Q: What is the target?

A: It is the tellurite resistance protein TerB from Methyloligella, possibly just one domain of it.

Q: Here is the target sequence: MRSTEIEMTDTAFTLGSEWILKTMVAMAKADGDLDRDEVDLIQRLYRDHAKEDVETDEIERIAEDDIRSDFYASLAQAGKRLDEHSKEEIVRCAYLVLLADGEIAGAERKTLQEIAAALKIPEIHFGAILEDLSIWMAAQRAAGKAAI

And here is the starting minibinder: PKTLNDYYFEFFEFVARGGPEDEEAFLKNLPFFRRMERALEERLKTVKDPEDRRYLERFLRLLRALRRRR

Predicted structure:
């Protein structure tokens, strides 16, 4: 059921897609500058969820804006208008970006925790989101597929 | 102090990277699994939402089973 909810709600889908992109960029920037592999991953994940392409120039512009300290306040305001599925998708995409670069740095872990807090995702619900994605990744690996 | 979110990160990163199938990594993490188990037990004492309680109980059972399978 939840696999289709974002696609069925136009307003939540548009706002959700915007914040999926912004949070992936914030995650990729958490401990350094964006590299090409991270930009490519963000573009792939965004297309998978939003069914639209995003250009490198837009990702770089967002990365410059994310240096500002008001990112989490803006996310929290958006969270008041986002549905549960959109919030979960934001966290899932951010976590995929986190896992993609091999080793998880403390800054990236803290960034994802702050994103979940800004969205007011309860601690136990956050654990369930990570569990579901981790099980999916393990299943892809067992089937010989690239997860990301 | 380490929160449940900290435990979730460390545990699910381990799972996502194939850790349960890596015997050496699994054995190195047994002390962590025991600490996580205790943290979940402590949280069960204070959780009020019945759905949250069911999730924590299921997760605790999975963690205990993981330790015994290895």
């Amino acid at each position: 059921m939840r696999s289709t909810e974002i696609e069925m709600t136009d307003t939540a889908f548009t706002l959700g897609s915007e914040w999926i992109l912004k949070t992936m960029v914030a995650m990729a920037k958490a401990d350094g500058d964006l590299d090409r592999d991270e930009v490519d991953l963000i573009q792939r994940l965004y297309r998978d969820h939003a069914k639209e392409d995003v250009e490198t120039d837009e990702i770089e512009r967002i990365a410059e804006d994310d240096i500002r300290s008001d990112f989490y306040a803006s996310l929290a305001q958006a969270g008041k208008r986002l549905d549960e599925h959109s919030k979960e998708e934001i966290v899932r995409c951010a976590y995929l970006v986190l896992l993609a670069d091999g080793e998880i740095a403390g800054a990236e872990r803290k960034t994802l925790q702050e994103i979940a807090a800004a969205l007011k995702i309860p601690e136990i619900h956050f654990g369930a989101i990570l569990e579901d994605l981790s099980i999916w990744m393990a299943a892809q690996r067992a089937a010989g597929k690239a997860a990301i | 102090p380490k929160t449940l979110n900290d435990y979730y990160f460390e545990f699910f990163e381990f799972v996502a990277r194939g850790g349960p199938e890596d015997e050496e990594a699994f054995l190195k993490n047994l002390p962590f699994f025991r600490r996580m188990e205790r943290a979940l037990e402590e949280r069960l004492k204070t959780v009020k939402d019945p759905e949250d309680r069911r999730y924590l109980e299921r997760f605790l059972r999975l963690l205990r089973a993981l330790r015994r399978r290895r």

Where do they meet?

A: The site is mostly helical. It runs from target Y95 to R141 and includes a loop at G102 to I104. The binder covers it mainly with helices 1 and 3. All structures and outcomes here are model predictions, untested by experiment.

Q: What does E13S/R17E/R58L do to the binder?

A: In helix 1, E13 rests against target I104, and R17 hydrogen-bonds to the backbone of target L99 and G102. In helix 3, R58 forms a salt bridge with target E131. The mutant ranks lower, and its placement is uncertain. Losing the arginines' polar interactions may matter, but the substitutions cannot be judged separately.

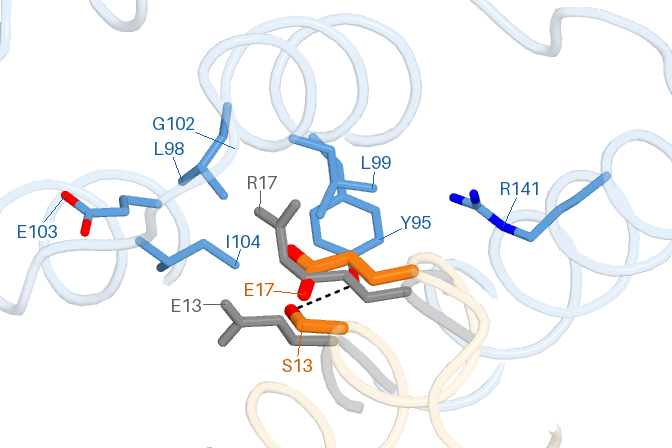
R17E and E13S near target L99, G102 and I104, with old side chains in gray, new ones in orange and target residues in blue. In every panel, a dashed line is a polar contact in that particular model; a bond that most other predictions lack is treated as absent in the text.

Q: What about D52F?

A: Binder D52, in helix 3, lies against target I124. Predicted binding is about the same. Phenylalanine also meets I124, but helix 1 loses contacts with target E123 and F126, perhaps offsetting any hydrophobic gain. The starting sequence remains the working design.

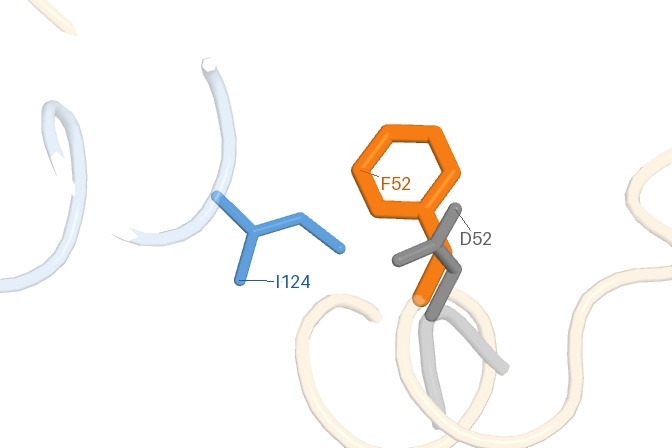
D52F beside target I124, with the old binder laid onto the new pose.

Q: And V47W?

A: V47 sits in a binder loop and only grazes target I124. The mutant ranks about level and is not kept. Tryptophan makes fuller contact with I124, which apparently adds little.

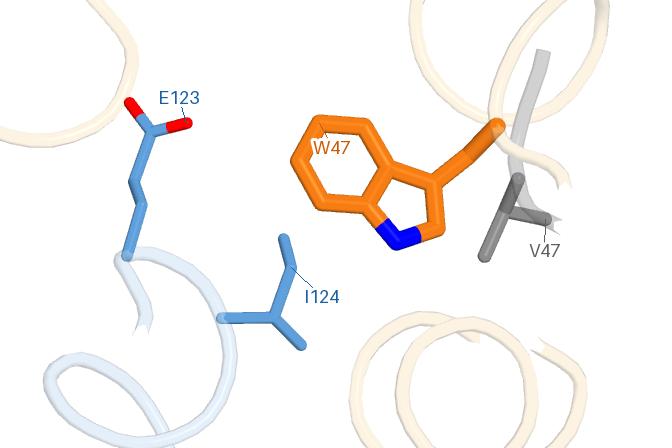
V47W near target E123 and I124.

Q: How does V15I fare?

A: Binder V15, in helix 1, touches target S134 and has a backbone hydrogen bond with target R141. Predicted binding is much stronger, and this becomes the working design. Isoleucine keeps the S134 contact but not the hydrogen bond. In helix 3, binder Y55 now reaches target H125, F59 meets target A128, and R58 pairs with target D132. The extra methylene may help by shifting how the whole binder sits.

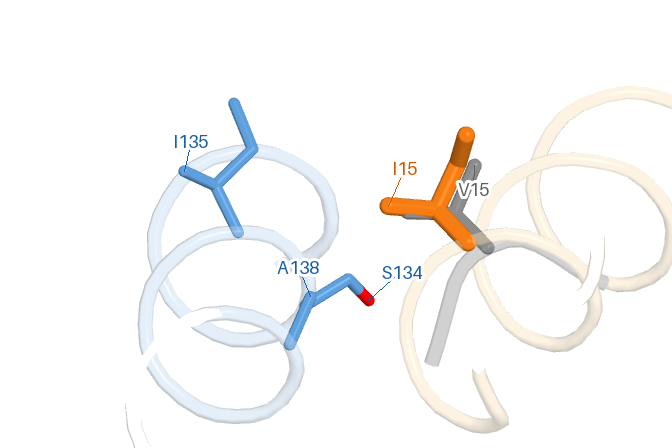
V15I beside target S134, I135 and A138.

Q: What happens with Y55F?

A: Binder Y55 lies across target I124, H125 and A128. Removing its hydroxyl is expected to hurt greatly, and no reliable pose emerges. The hydroxyl may have a polar role, though its hydrogen bond to target E131 in the starting design is not evident in the working design. Tyrosine stays.

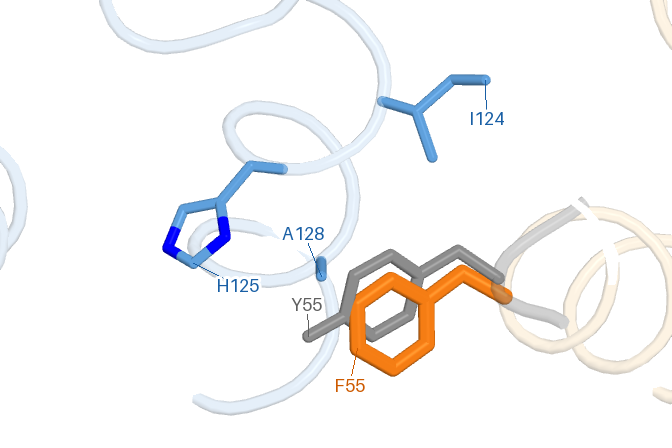
Y55F with target I124, H125 and A128.

Q: And Y55M, at the same position?

A: This puts a flexible chain on the tyrosine's patch, and it ranks far lower. Methionine touches the same target residues, so the contacts do not explain the loss. Together with Y55F, it suggests that hydrophobicity alone is not enough here.

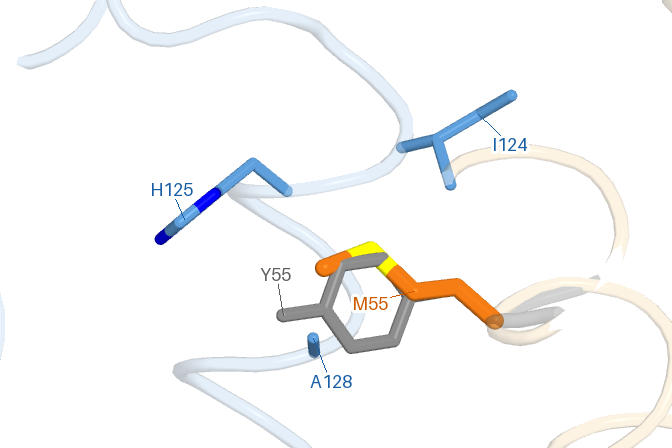
Y55M with target I124, H125 and A128.

Q: What does E10D/R17Y/E51Q do?

A: In the working design, binder E10 only brushes target R109. R17 lies against target L99 and hydrogen-bonds to the backbone of L99, D101 and G102, while E51, in helix 3, has no consistent partner. The combination is expected to enhance affinity and is carried forward.

D10 forms a salt bridge with R109. Y17 keeps a hydrogen bond to the L99 backbone and lies against L99 and I104, while Q51 stays unengaged. Binder N5 and Y8 also gain hydrogen bonds, to target Q113 and the E123 backbone respectively. Tyrosine plausibly suits a spot that mixes nonpolar side chains with exposed backbone, but no single substitution can take the credit.

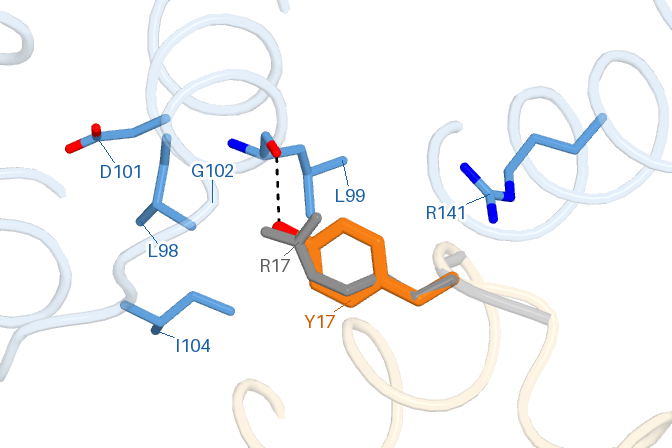
R17Y near target L99, D101, G102 and I104.

Q: What about F59K?

A: Binder F59, in helix 3, covers target G127, A128 and E131. Lysine is computed to be highly unfavorable, and leaves the binder's position in doubt. Although it could in principle pair with E131, a charged chain is probably a poor cover for glycine and alanine. F59 is retained.

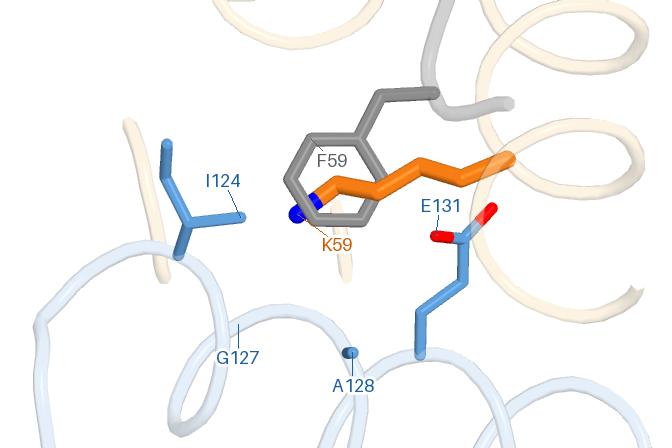
F59K near target G127, A128 and E131.

Q: How does L4V/F9M/G18S come out?

A: Binder L4, early in helix 1, touches target E123 and has a backbone hydrogen bond with it. F9 nestles among target R109, L112, Q113, F126 and L130, and loop residue G18 skims target R141. Predicted binding is much weaker, so the mutant is dropped.

V4 keeps the E123 interactions, S18 has no stable partner, and M9 no longer reaches L130. Binder Y8 also loses its hold on E123. Poorer filling of the F9 pocket is a plausible cause, though the other substitutions may contribute.

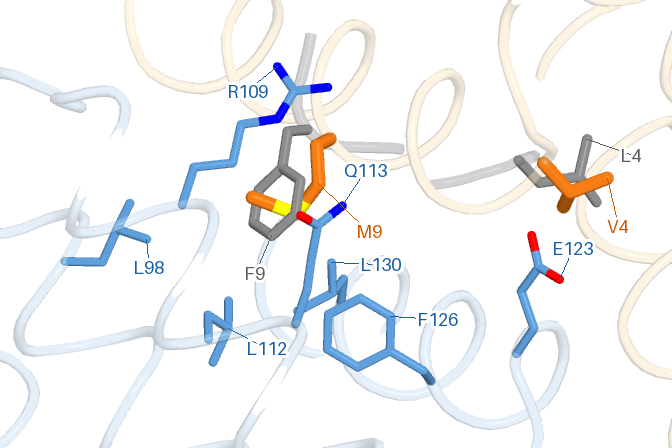
F9M and L4V with target L112, E123, F126 and L130.

Q: And D52W?

A: Binder D52 still lies against target I124. This mutant ranks far lower and has no dependable docked position. Phenylalanine was tolerated in the starting design, so either tryptophan is too bulky or the working design leaves less room. Aspartate stays.

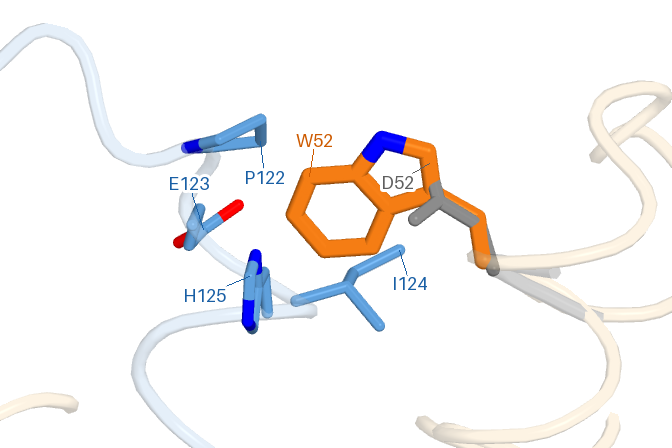
D52W near target P122 to H125, with the mutant laid onto the earlier design's pose.

Q: What does F9E do?

A: It puts a charge where the binder's ring meets target L112, F126 and L130, with R109 and Q113 alongside. It is expected to reduce affinity sharply and is not kept. Glutamate hydrogen-bonds to Q113 and still touches R109 and F126, but loses L112 and L130. As with the methionine mutant, the pocket seems to miss a large nonpolar ring.

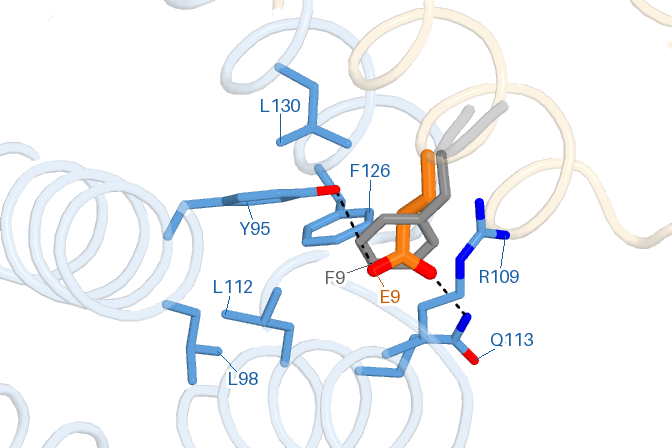
F9E among target R109, L112, Q113, F126 and L130.

Q: What about E13G?

A: Binder E13 touches target I104 and, in the working design, forms a salt bridge with target R109. The substitution is expected to help and is adopted. Glycine makes only faint contact with target Y95, I104 and S134, but binder F9 now reaches I104, and Y17 touches target E103 and hydrogen-bonds to its backbone.

Removing the side chain may let these neighbors settle against the target loop, outweighing the lost salt bridge and glycine's usual cost in a helix. The earlier E13S came with other substitutions, so it says little about size here.

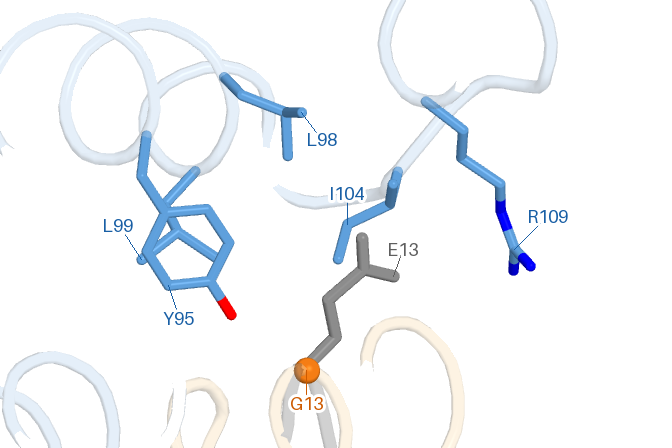
E13G near target Y95, I104 and R109.

Q: And A16M?

A: Binder A16, in helix 1, sits against target L99, S134 and M137. Methionine is computed to be strongly unfavorable, so alanine remains. M16 touches the same residues, but binder N5 loses its hydrogen bond to target Q113, and Y8 loses its own to the target E123 backbone. The longer side chain may push the helix out of position.

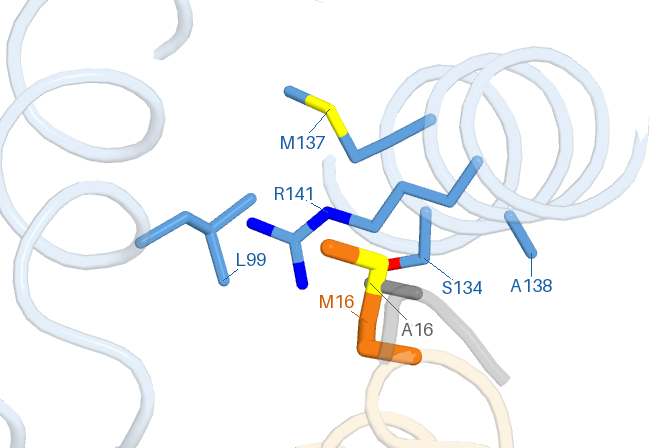
A16M with target L99, S134 and M137.

Q: How does E21Q fare?

A: E21 is in a binder loop and by now has only a glancing contact with target A142. Predicted binding is essentially unchanged, and the working design stands. Glutamine finds no lasting partner. E21 began with a salt bridge to target R141, but its charge seems to matter little in this pose.

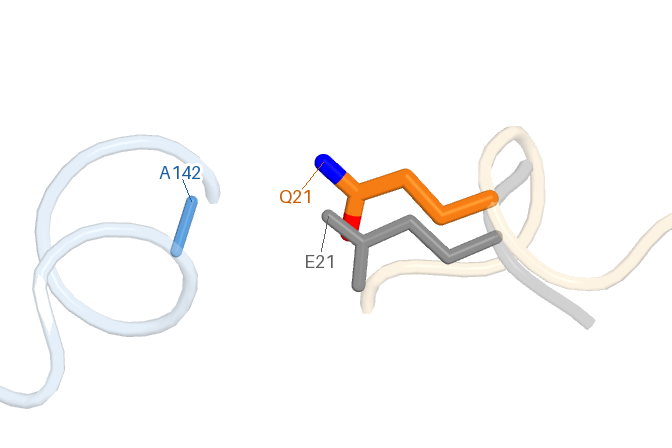
E21Q near target A142.

Q: What happens with D10E/I15V/Y17R?

A: These restore the binder's starting residues at those positions. D10 pairs with target R109, I15 touches target S134, and Y17 lies along target L99 and G102 to I104, with hydrogen bonds to the backbone. The mutant ranks much lower and is set aside.

E10 hardly reaches R109, V15 still touches S134, and R17 leaves the loop, merely brushing target R141. This fits the earlier gains, without showing how much each reversal costs.

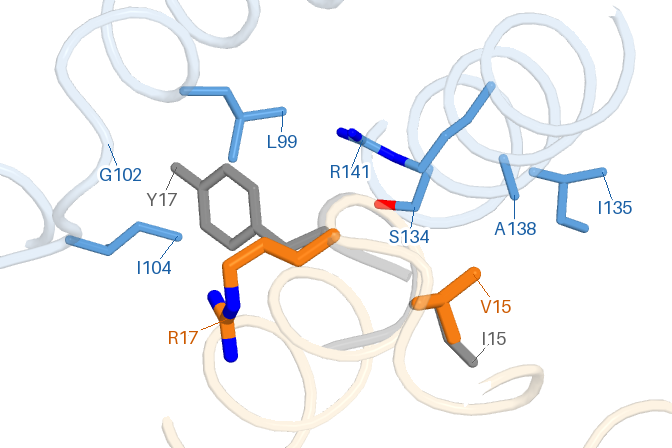
Y17R and I15V near target L99, G102, I104, S134 and R141.

Q: And N5T?

A: Binder N5, early in helix 1, hydrogen-bonds to target Q113 and touches Q113 and F126. Predicted binding is stronger with threonine, which joins the working design. T5 still touches both residues but now hydrogen-bonds to target E123, with both side chain and backbone involved. Binder L4 gains contact with target I124, while Y8 lets go of E123 and F126. A compact side chain bearing a hydroxyl and a methyl may anchor this end of the helix better.

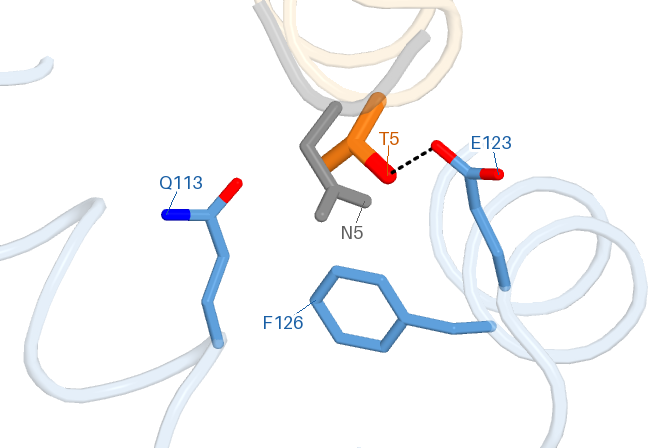
N5T with target Q113, E123 and F126.

Q: Which design is best overall?

A: The one carrying N5T/E10D/E13G/V15I/R17Y/E51Q. It ranks far higher than the start, and its interface is predicted with confidence.

Its sequence is: PKTLTDYYFDFFGFIAYGGPEDEEAFLKNLPFFRRMERALEERLKTVKDPQDRRYLERFLRLLRALRRRR

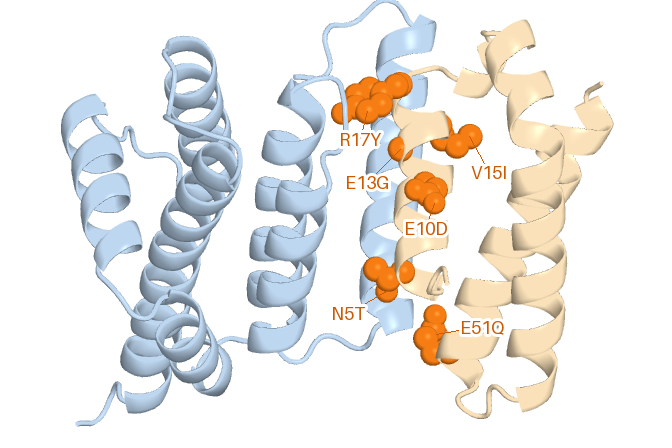
The final complex, with the target in pale blue, the binder in pale orange and side chains that differ from the start as orange spheres.

Q: What does this target want from a binder?

A: In binder helix 1, the predictions favor phenylalanine at 9 for the pocket around target L112, F126 and L130, threonine at 5 beside target E123, and isoleucine at 15, whose benefit may be indirect. They favor glycine at 13 and alanine at 16, where space appears tight. Aspartate at 10 for target R109 and tyrosine at 17 for the target loop are also favored, though only assessed alongside other substitutions.

In helix 3, they favor tyrosine at 55 over target I124, H125 and A128, and phenylalanine over lysine at 59. Arginine at 58 pairs with target E131 and D132, but its contribution is not isolated.

The predictions argue against glutamate at 9, methionine at 16, tryptophan at 52, and phenylalanine or methionine at 55. The loop substitutions at 21 and 47 make little predicted difference.